Target, the B5 domain of the phenylalanine--tRNA ligase beta subunit from Schizosaccharomyces pombe: LNPTCFKADIDYLNEACGLSLPEDEICHLLTRMMLTAKPNPNDSKTLLVYVPPLRADILHQCDIMEDLGIAYGYDNLKH

Starting nanobody, numbered sequentially along the chain: QVQLVESGGGLVQAGGSLRLSCAASGSTVSTALNGWYRQAPGKQRELVATINRRGRLYYADSVKGRFTISRDNAKNTVYLQMNSLKPEDTAVYYCRHRRRIGFGYESYWGQGTQVTVSS

Predicted structure:
Amino acid sequence: LNPTCFKADIDYLNEACGLSLPEDEICHLLTRMMLTAKPNPNDSKTLLVYVPPLRADILHQCDIMEDLGIAYGYDNLKH
Amino acid sequence: QVQLVESGGGLVQAGGSLRLSCAASGSTVSTALNGWYRQAPGKQRELVATINRRGRLYYADSVKGRFTISRDNAKNTVYLQMNSLKPEDTAVYYCRHRRRIGFGYESYWGQGTQVTVSS
Repeated sequence: LNPTCFKADIDYLNEACGLSLPEDEICHLLTRMMLTAKPNPNDSKTLLVYVPPLRADILHQCDIMEDLGIAYGYDNLKH
Repeated sequence: QVQLVESGGGLVQAGGSLRLSCAASGSTVSTALNGWYRQAPGKQRELVATINRRGRLYYADSVKGRFTISRDNAKNTVYLQMNSLKPEDTAVYYCRHRRRIGFGYESYWGQGTQVTVSS
């Protein structure tokens, strides 16, 4: 089975989570949730997020936003 | 046990309004991602609107300006106010509750409520 690719809007991810993270930090945090995220070479405002078949709960970028919030909260226990 | 019960669907003429309700039990709506999805016959289920834990809203382009998602934390209920309804809005509407369980997520779906918009 091939991973499904979603576009995720960087401003949406930040605004909905209440964050202001740079693109590279967002990609890092999402990758820790098994969501391989890369800059979109064709659109600097979005990320390409590759979702493995195991993550059947990811249906839309709103699910990706929730994962970002969790990854950020986990990293930010001391910050 | 998490249960979601939709209500408020029905038959309405184009230009009319309906308000859908999704009453949740066994889980708290304010701590999860809640949303409405719809499925017309022969089509894939599509996202309509979401409200996240912080109260941030998202709408599909096809419903922006006409639909409003909200929640009442005291009643543990999520609403979809649908105004200026069009025949294209005809579908079964499902509420979805997505919450964290350990290191993963669980999604729960309501039974669906039919919305039919006649021209």

All structures and binding effects described here are computed predictions, not measurements.

## Variant 1: R96T

Binder R96, in CDR3, forms a salt bridge with target D63, hydrogen-bonds to the backbone of D57 and rests against L59. Replacing it with threonine gives a predicted loss, with no reliable binding pose. Threonine is uncharged and probably too short to reach these partners.

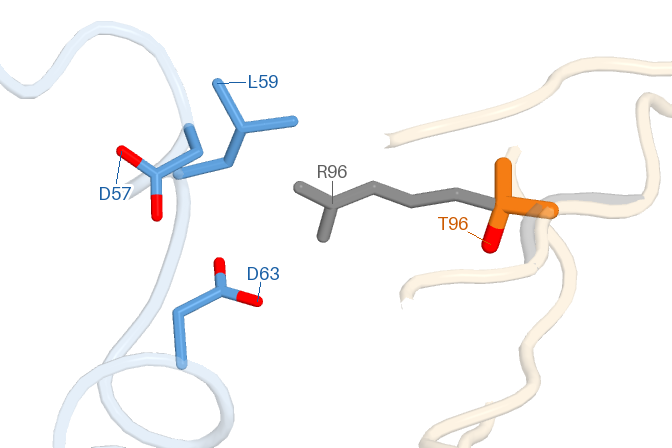
R96T laid onto the parent's pose near D57, L59 and D63, with the old side chain gray, the new one orange and target residues blue. In every panel, a dashed line is a polar contact in that particular model; the description keeps to bonds found in a majority of the models.

## Variant 2: Y58I

In CDR2, Y58 lies against target Y12 and H60. With isoleucine here, predicted binding is essentially unchanged. I58 keeps those contacts and also meets Q61 and C62, so a sizeable aliphatic group apparently can stand in for the ring in this setting. The parent sequence keeps Y58.

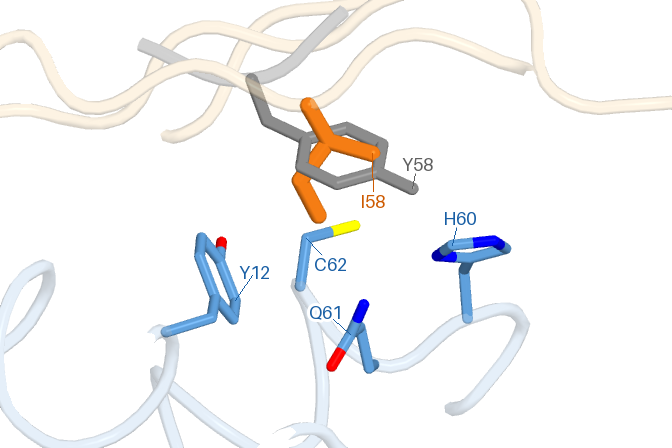
Y58I with target Y12, H60, Q61 and C62.

## Variant 3: R53I

R53, also in CDR2, pairs with target E66 in a salt bridge. The predicted effect of isoleucine is negative, and the complex cannot be placed with confidence. A hydrocarbon side chain likely makes a poor neighbor for the glutamate.

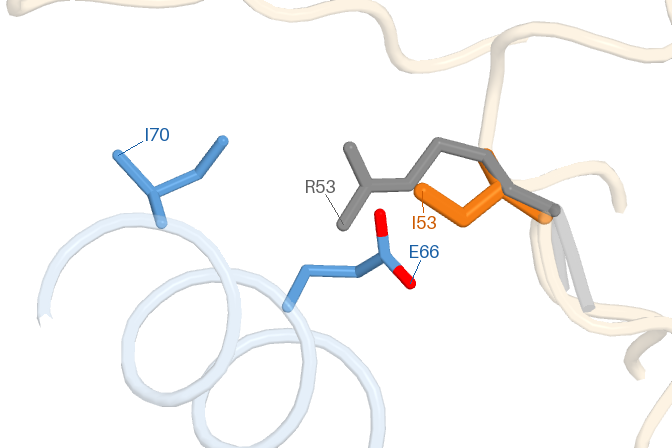
R53I laid onto the parent's pose near target E66 and I70.

## Variant 4: T50Y

T50 of CDR2 sits against target C62. Tyrosine in its place brings a predicted loss and no dependable pose. The ring may be too large for the space beside this target helix.

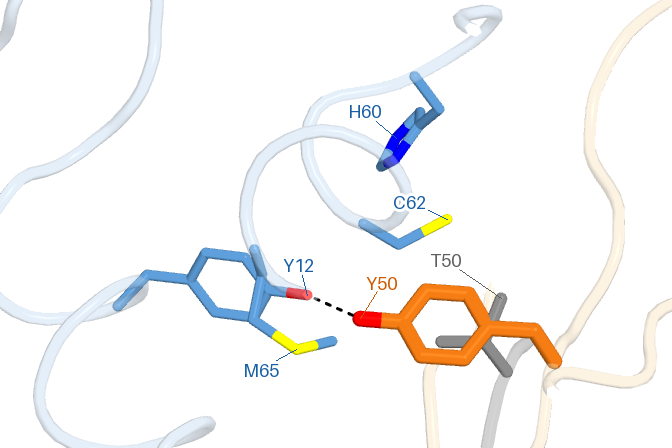
T50Y with target Y12, H60, C62 and M65.

## Variant 5: L33K

CDR1 residue L33, which contacts target C62, D63 and E66, becomes lysine. The result is a predicted loss, with an uncertain pose. Despite the nearby acids, this site seems to prefer a nonpolar contact to another positive charge.

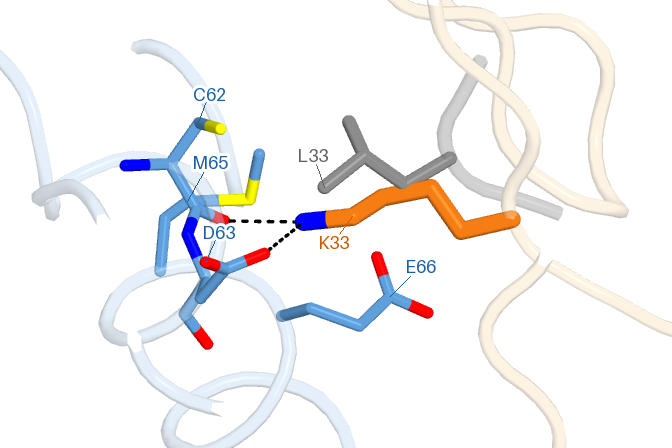
L33K with target C62, D63, M65 and E66.

## Variant 6: L33S and R98K

L33 lies on target C62, D63 and E66, while R98 in CDR3 forms salt bridges with D57, D63 and D67, close to the like charge of target R55. Together the replacements have a negative predicted effect, and no reliable pose emerges. Serine offers less nonpolar surface and lysine fewer hydrogen-bond donors, but either could be responsible.

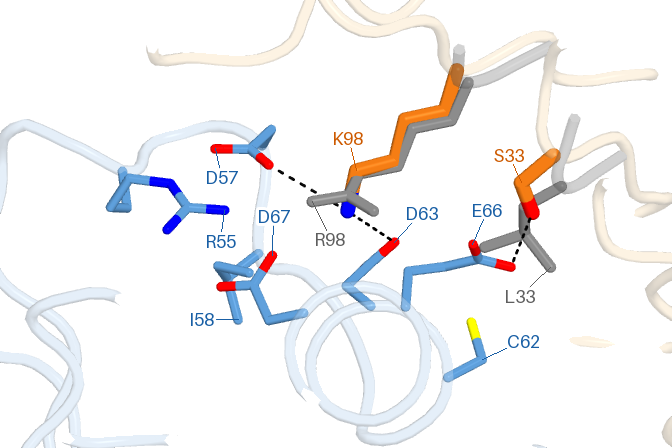
L33S and R98K with target R55, D57, I58, C62, D63, E66 and D67.

## Variant 7: Y105I

Y105 in CDR3 touches target D57 and I70 and hydrogen-bonds to D67. Isoleucine here yields a predicted gain, and this variant becomes the parent sequence. I105 retains only the I70 contact. Elsewhere, binder Y37 meets target L59, binder L47 meets target C62, and binder Y58 hydrogen-bonds to target Q61. Removing the ring may let the nanobody settle more favorably.

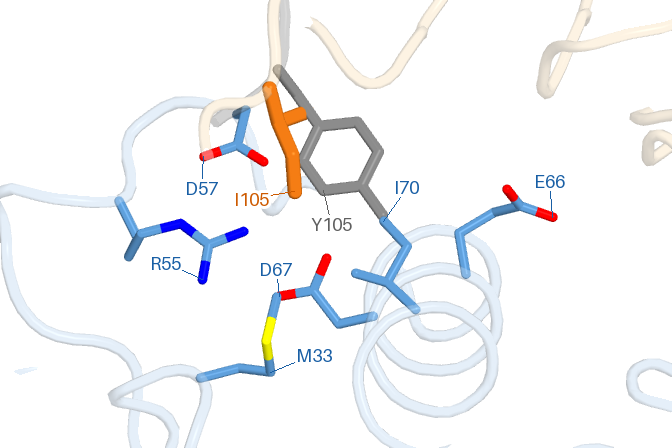
Y105I with target M33, R55, D57, E66, D67 and I70.

## Variant 8: N52Y

N52 in CDR2 hydrogen-bonds to the backbone of target A16 and touches M65. Exchanging it for tyrosine causes a large predicted loss and leaves no trustworthy pose. A bulky ring probably cannot reproduce the small amide's close approach to the backbone.

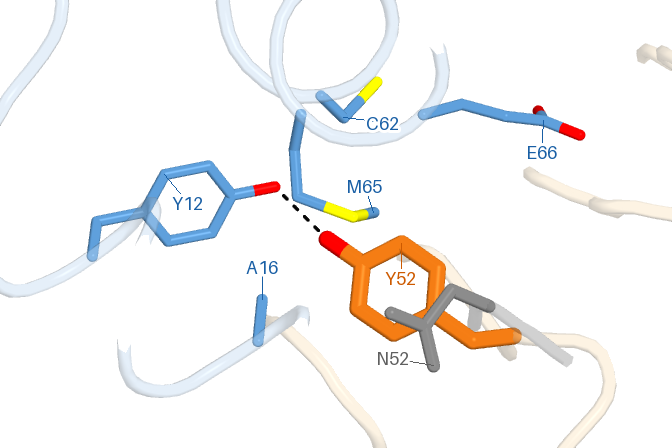
N52Y with target Y12, A16, C62, M65 and E66.

## Variant 9: R96K and R98K

Both arginines pair with target D63; R96 also engages D57 and L59, and R98 engages D57 and D67. With lysine at both positions, the predicted effect is strongly negative and the pose unresolved. Charge is conserved, so the broad, hydrogen-bonding guanidinium group likely matters at one or both sites.

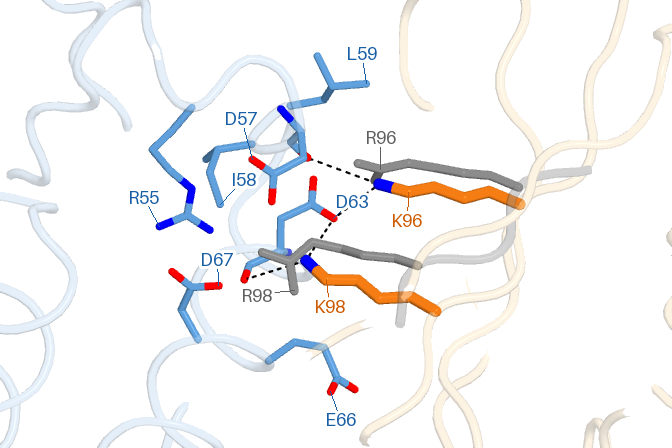
R96K and R98K with target R55, D57, I58, L59, D63, E66 and D67.

## Variant 10: L33R and Y58L

In the parent sequence, L33 contacts target C62 and E66, while Y58 lies against Y12 and H60 and hydrogen-bonds to Q61. A large predicted loss follows the paired replacements, with no reliable pose. Arginine may fit poorly against C62, and leucine has no hydroxyl to offer Q61, but their effects cannot be separated.

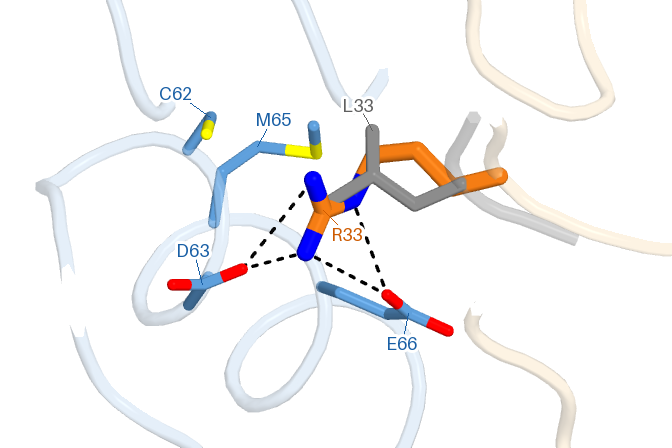
L33R with target C62, D63, M65 and E66.

## Variant 11: R56Y and R100N

R56 in CDR2 forms a salt bridge with target E15 and touches A16; R100 in CDR3 rests on target I70. Replacing both produces a large predicted gain, and the pair enters the parent sequence. Y56 lies along Y12, E15 and A16 and hydrogen-bonds to E15, while N100 keeps the I70 contact. Binder R54 also gains a hydrogen bond to the backbone of target A16. The ring's broader coverage of the helix is a plausible cause, though N100 may contribute.

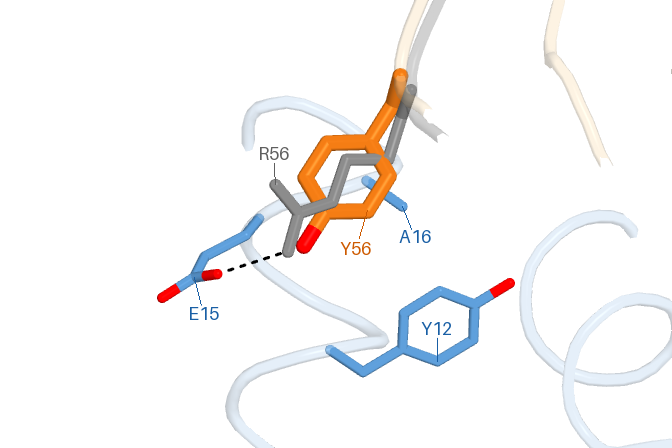
R56Y with target Y12, E15 and A16.

## Variant 12: Y56R and Y58S

Both tyrosines touch target Y12, with Y56 hydrogen-bonding to E15 and Y58 to Q61. The predicted effect of replacing them is strongly negative. R56 recovers its salt bridge with E15 and still touches A16, but S58 only grazes Y12, and binder I105 loses target I70. The salt bridge apparently cannot compensate for the packing of the missing rings.

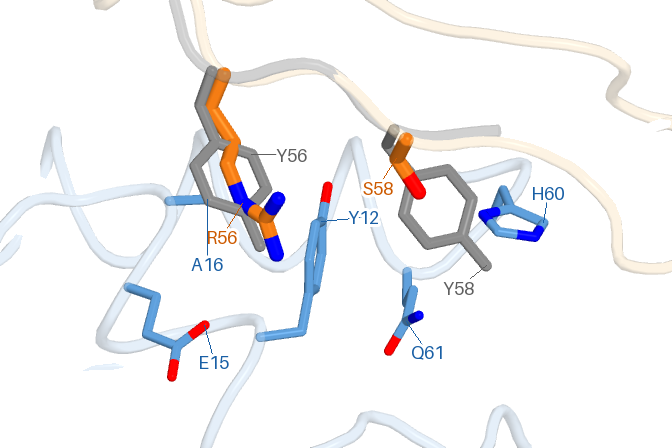
Y56R and Y58S with target Y12, E15, A16, H60 and Q61.

## Variant 13: Y58V

Here Y58 alone, which contacts target Y12, H60 and Q61, becomes valine. The predicted loss is large. V58 reaches only Y12. Isoleucine, tolerated in an earlier parent, still reaches H60 and Q61, suggesting that this position must span the gap between Y12 and those residues.

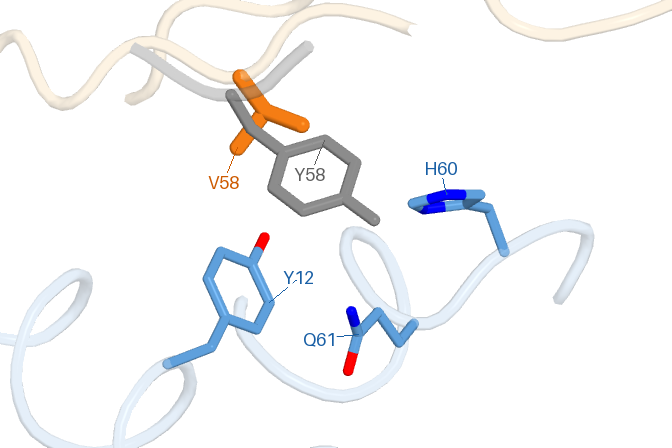
Y58V with target Y12, H60 and Q61.

## Variant 14: R96L

Leucine replaces R96, the partner of target D57, L59 and D63. This variant shows a large predicted loss and no dependable pose. Leucine could in principle pack against L59, so, as with threonine, the missing salt bridge and backbone hydrogen bond are the likely problem.

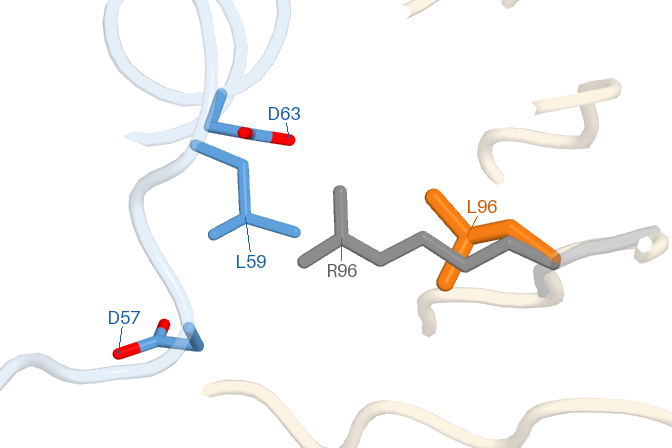
R96L with target D57, L59 and D63.

## Variant 15: T50I and R96N

T50 contacts target C62, and R96 links D57, L59 and D63. Changing both has a strongly negative predicted effect, leaving the pose uncertain. Losing the arginine could suffice, judging by its single replacements, so little can be concluded about I50.

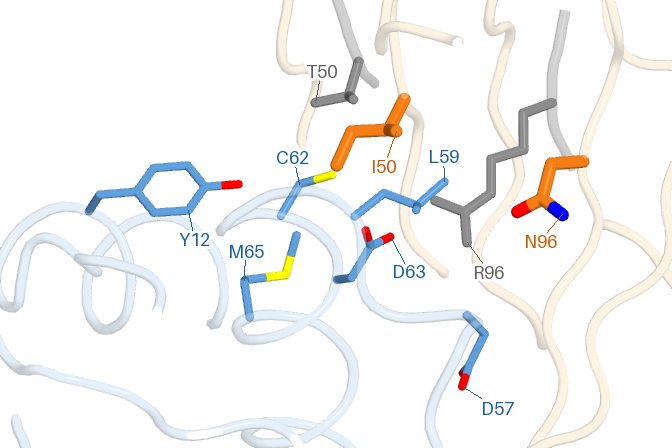
T50I and R96N with target Y12, D57, L59, C62, D63 and M65.

## Variant 16: Y56S

Y56 covers target Y12, E15 and A16 and hydrogen-bonds to E15. Serine gives a predicted loss. S56 touches only A16, although binder R98 picks up a contact with target E66. A hydroxyl alone seems insufficient without the ring's surface and reach.

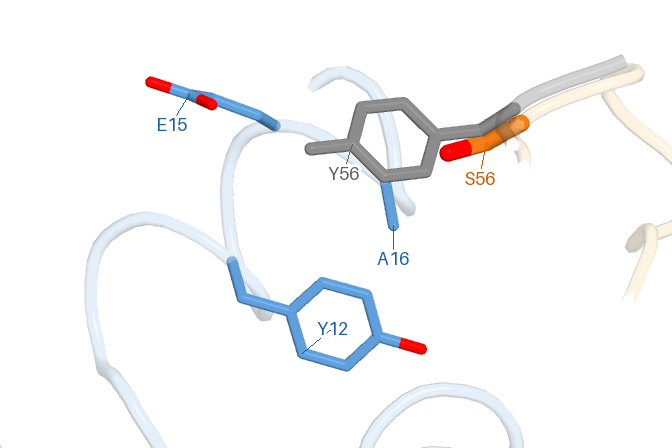
Y56S with target Y12, E15 and A16.

## Variant 17: R98L

R98 sits among target D57, D63 and D67, with target R55 nearby. Leucine in its place leads to a large predicted loss, and no credible pose is found. Any relief of repulsion from R55 is probably outweighed by leaving the aspartates without this positive partner.

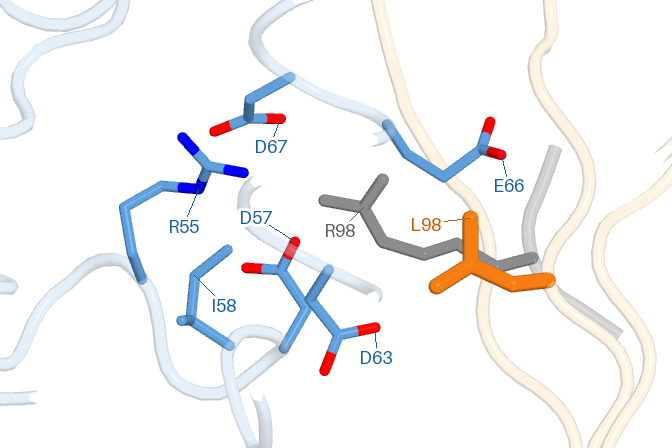
R98L with target R55, D57, I58, D63, E66 and D67.

## Variant 18: I105S

I105, which touches target I70, becomes serine. The predicted effect is positive, and the replacement is kept. S105 hydrogen-bonds to target D57 through both side chain and backbone. Binder R98 gives up its salt bridge with D57 but gains a hydrogen bond to the D63 backbone and a contact with E66, while binder N100 hydrogen-bonds to E66. A small polar residue seems to let CDR3 rearrange along this acidic surface.

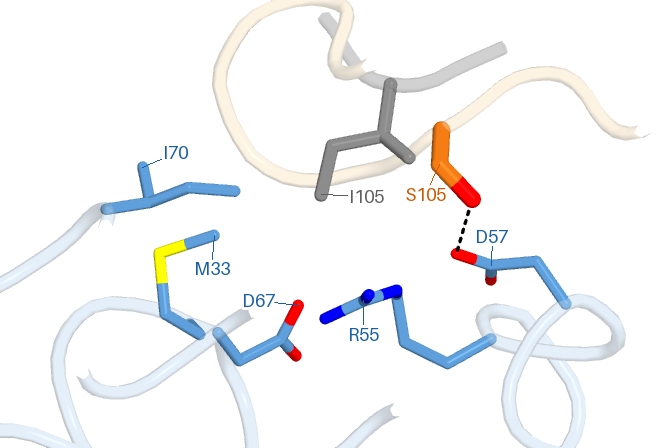
I105S with target M33, R55, D57, D67 and I70.

## What the predictions favor

The best design overall carries R56Y, R100N and Y105S, with a confidently modelled interface and a large predicted gain over the start.

Final sequence: QVQLVESGGGLVQAGGSLRLSCAASGSTVSTALNGWYRQAPGKQRELVATINRRGYLYYADSVKGRFTISRDNAKNTVYLQMNSLKPEDTAVYYCRHRRNIGFGSESYWGQGTQVTVSS

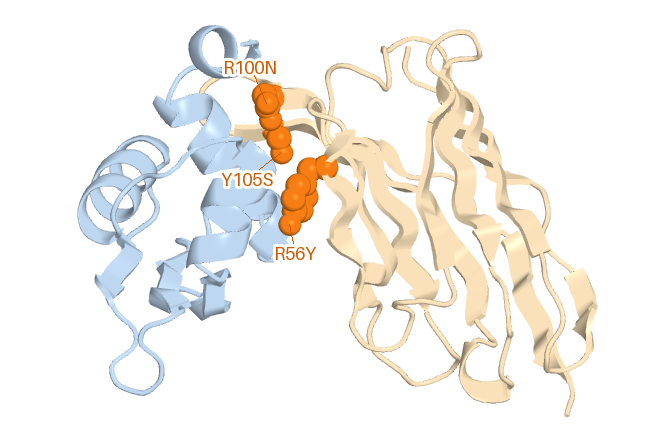
The whole final complex, with the target pale blue, the binder pale orange and side chains that differ from the start as orange spheres.

The predictions favor arginines at binder positions 96 and 98, facing target D63 and its acidic neighbors. Beside them, position 105 does best with a small polar residue that bonds to target D57. N100 fits against target E66 and I70, though its benefit is never isolated.

In CDR2, the target's helix from Y12 to A16 favors tyrosine at binder position 56 and a small amide at 52. Position 58 needs enough reach to join target Y12 to H60 and Q61. Near target C62, nonpolar L33 and compact T50 are preferred. Binder R53 is also worth keeping, although it ends up against target Y74 rather than paired with E66.

The replacements to avoid are neutral residues at 96 or 98, lysine at both, bulky rings at 50 or 52, positive charge at 33, isoleucine at 53, and short side chains at 56 or 58.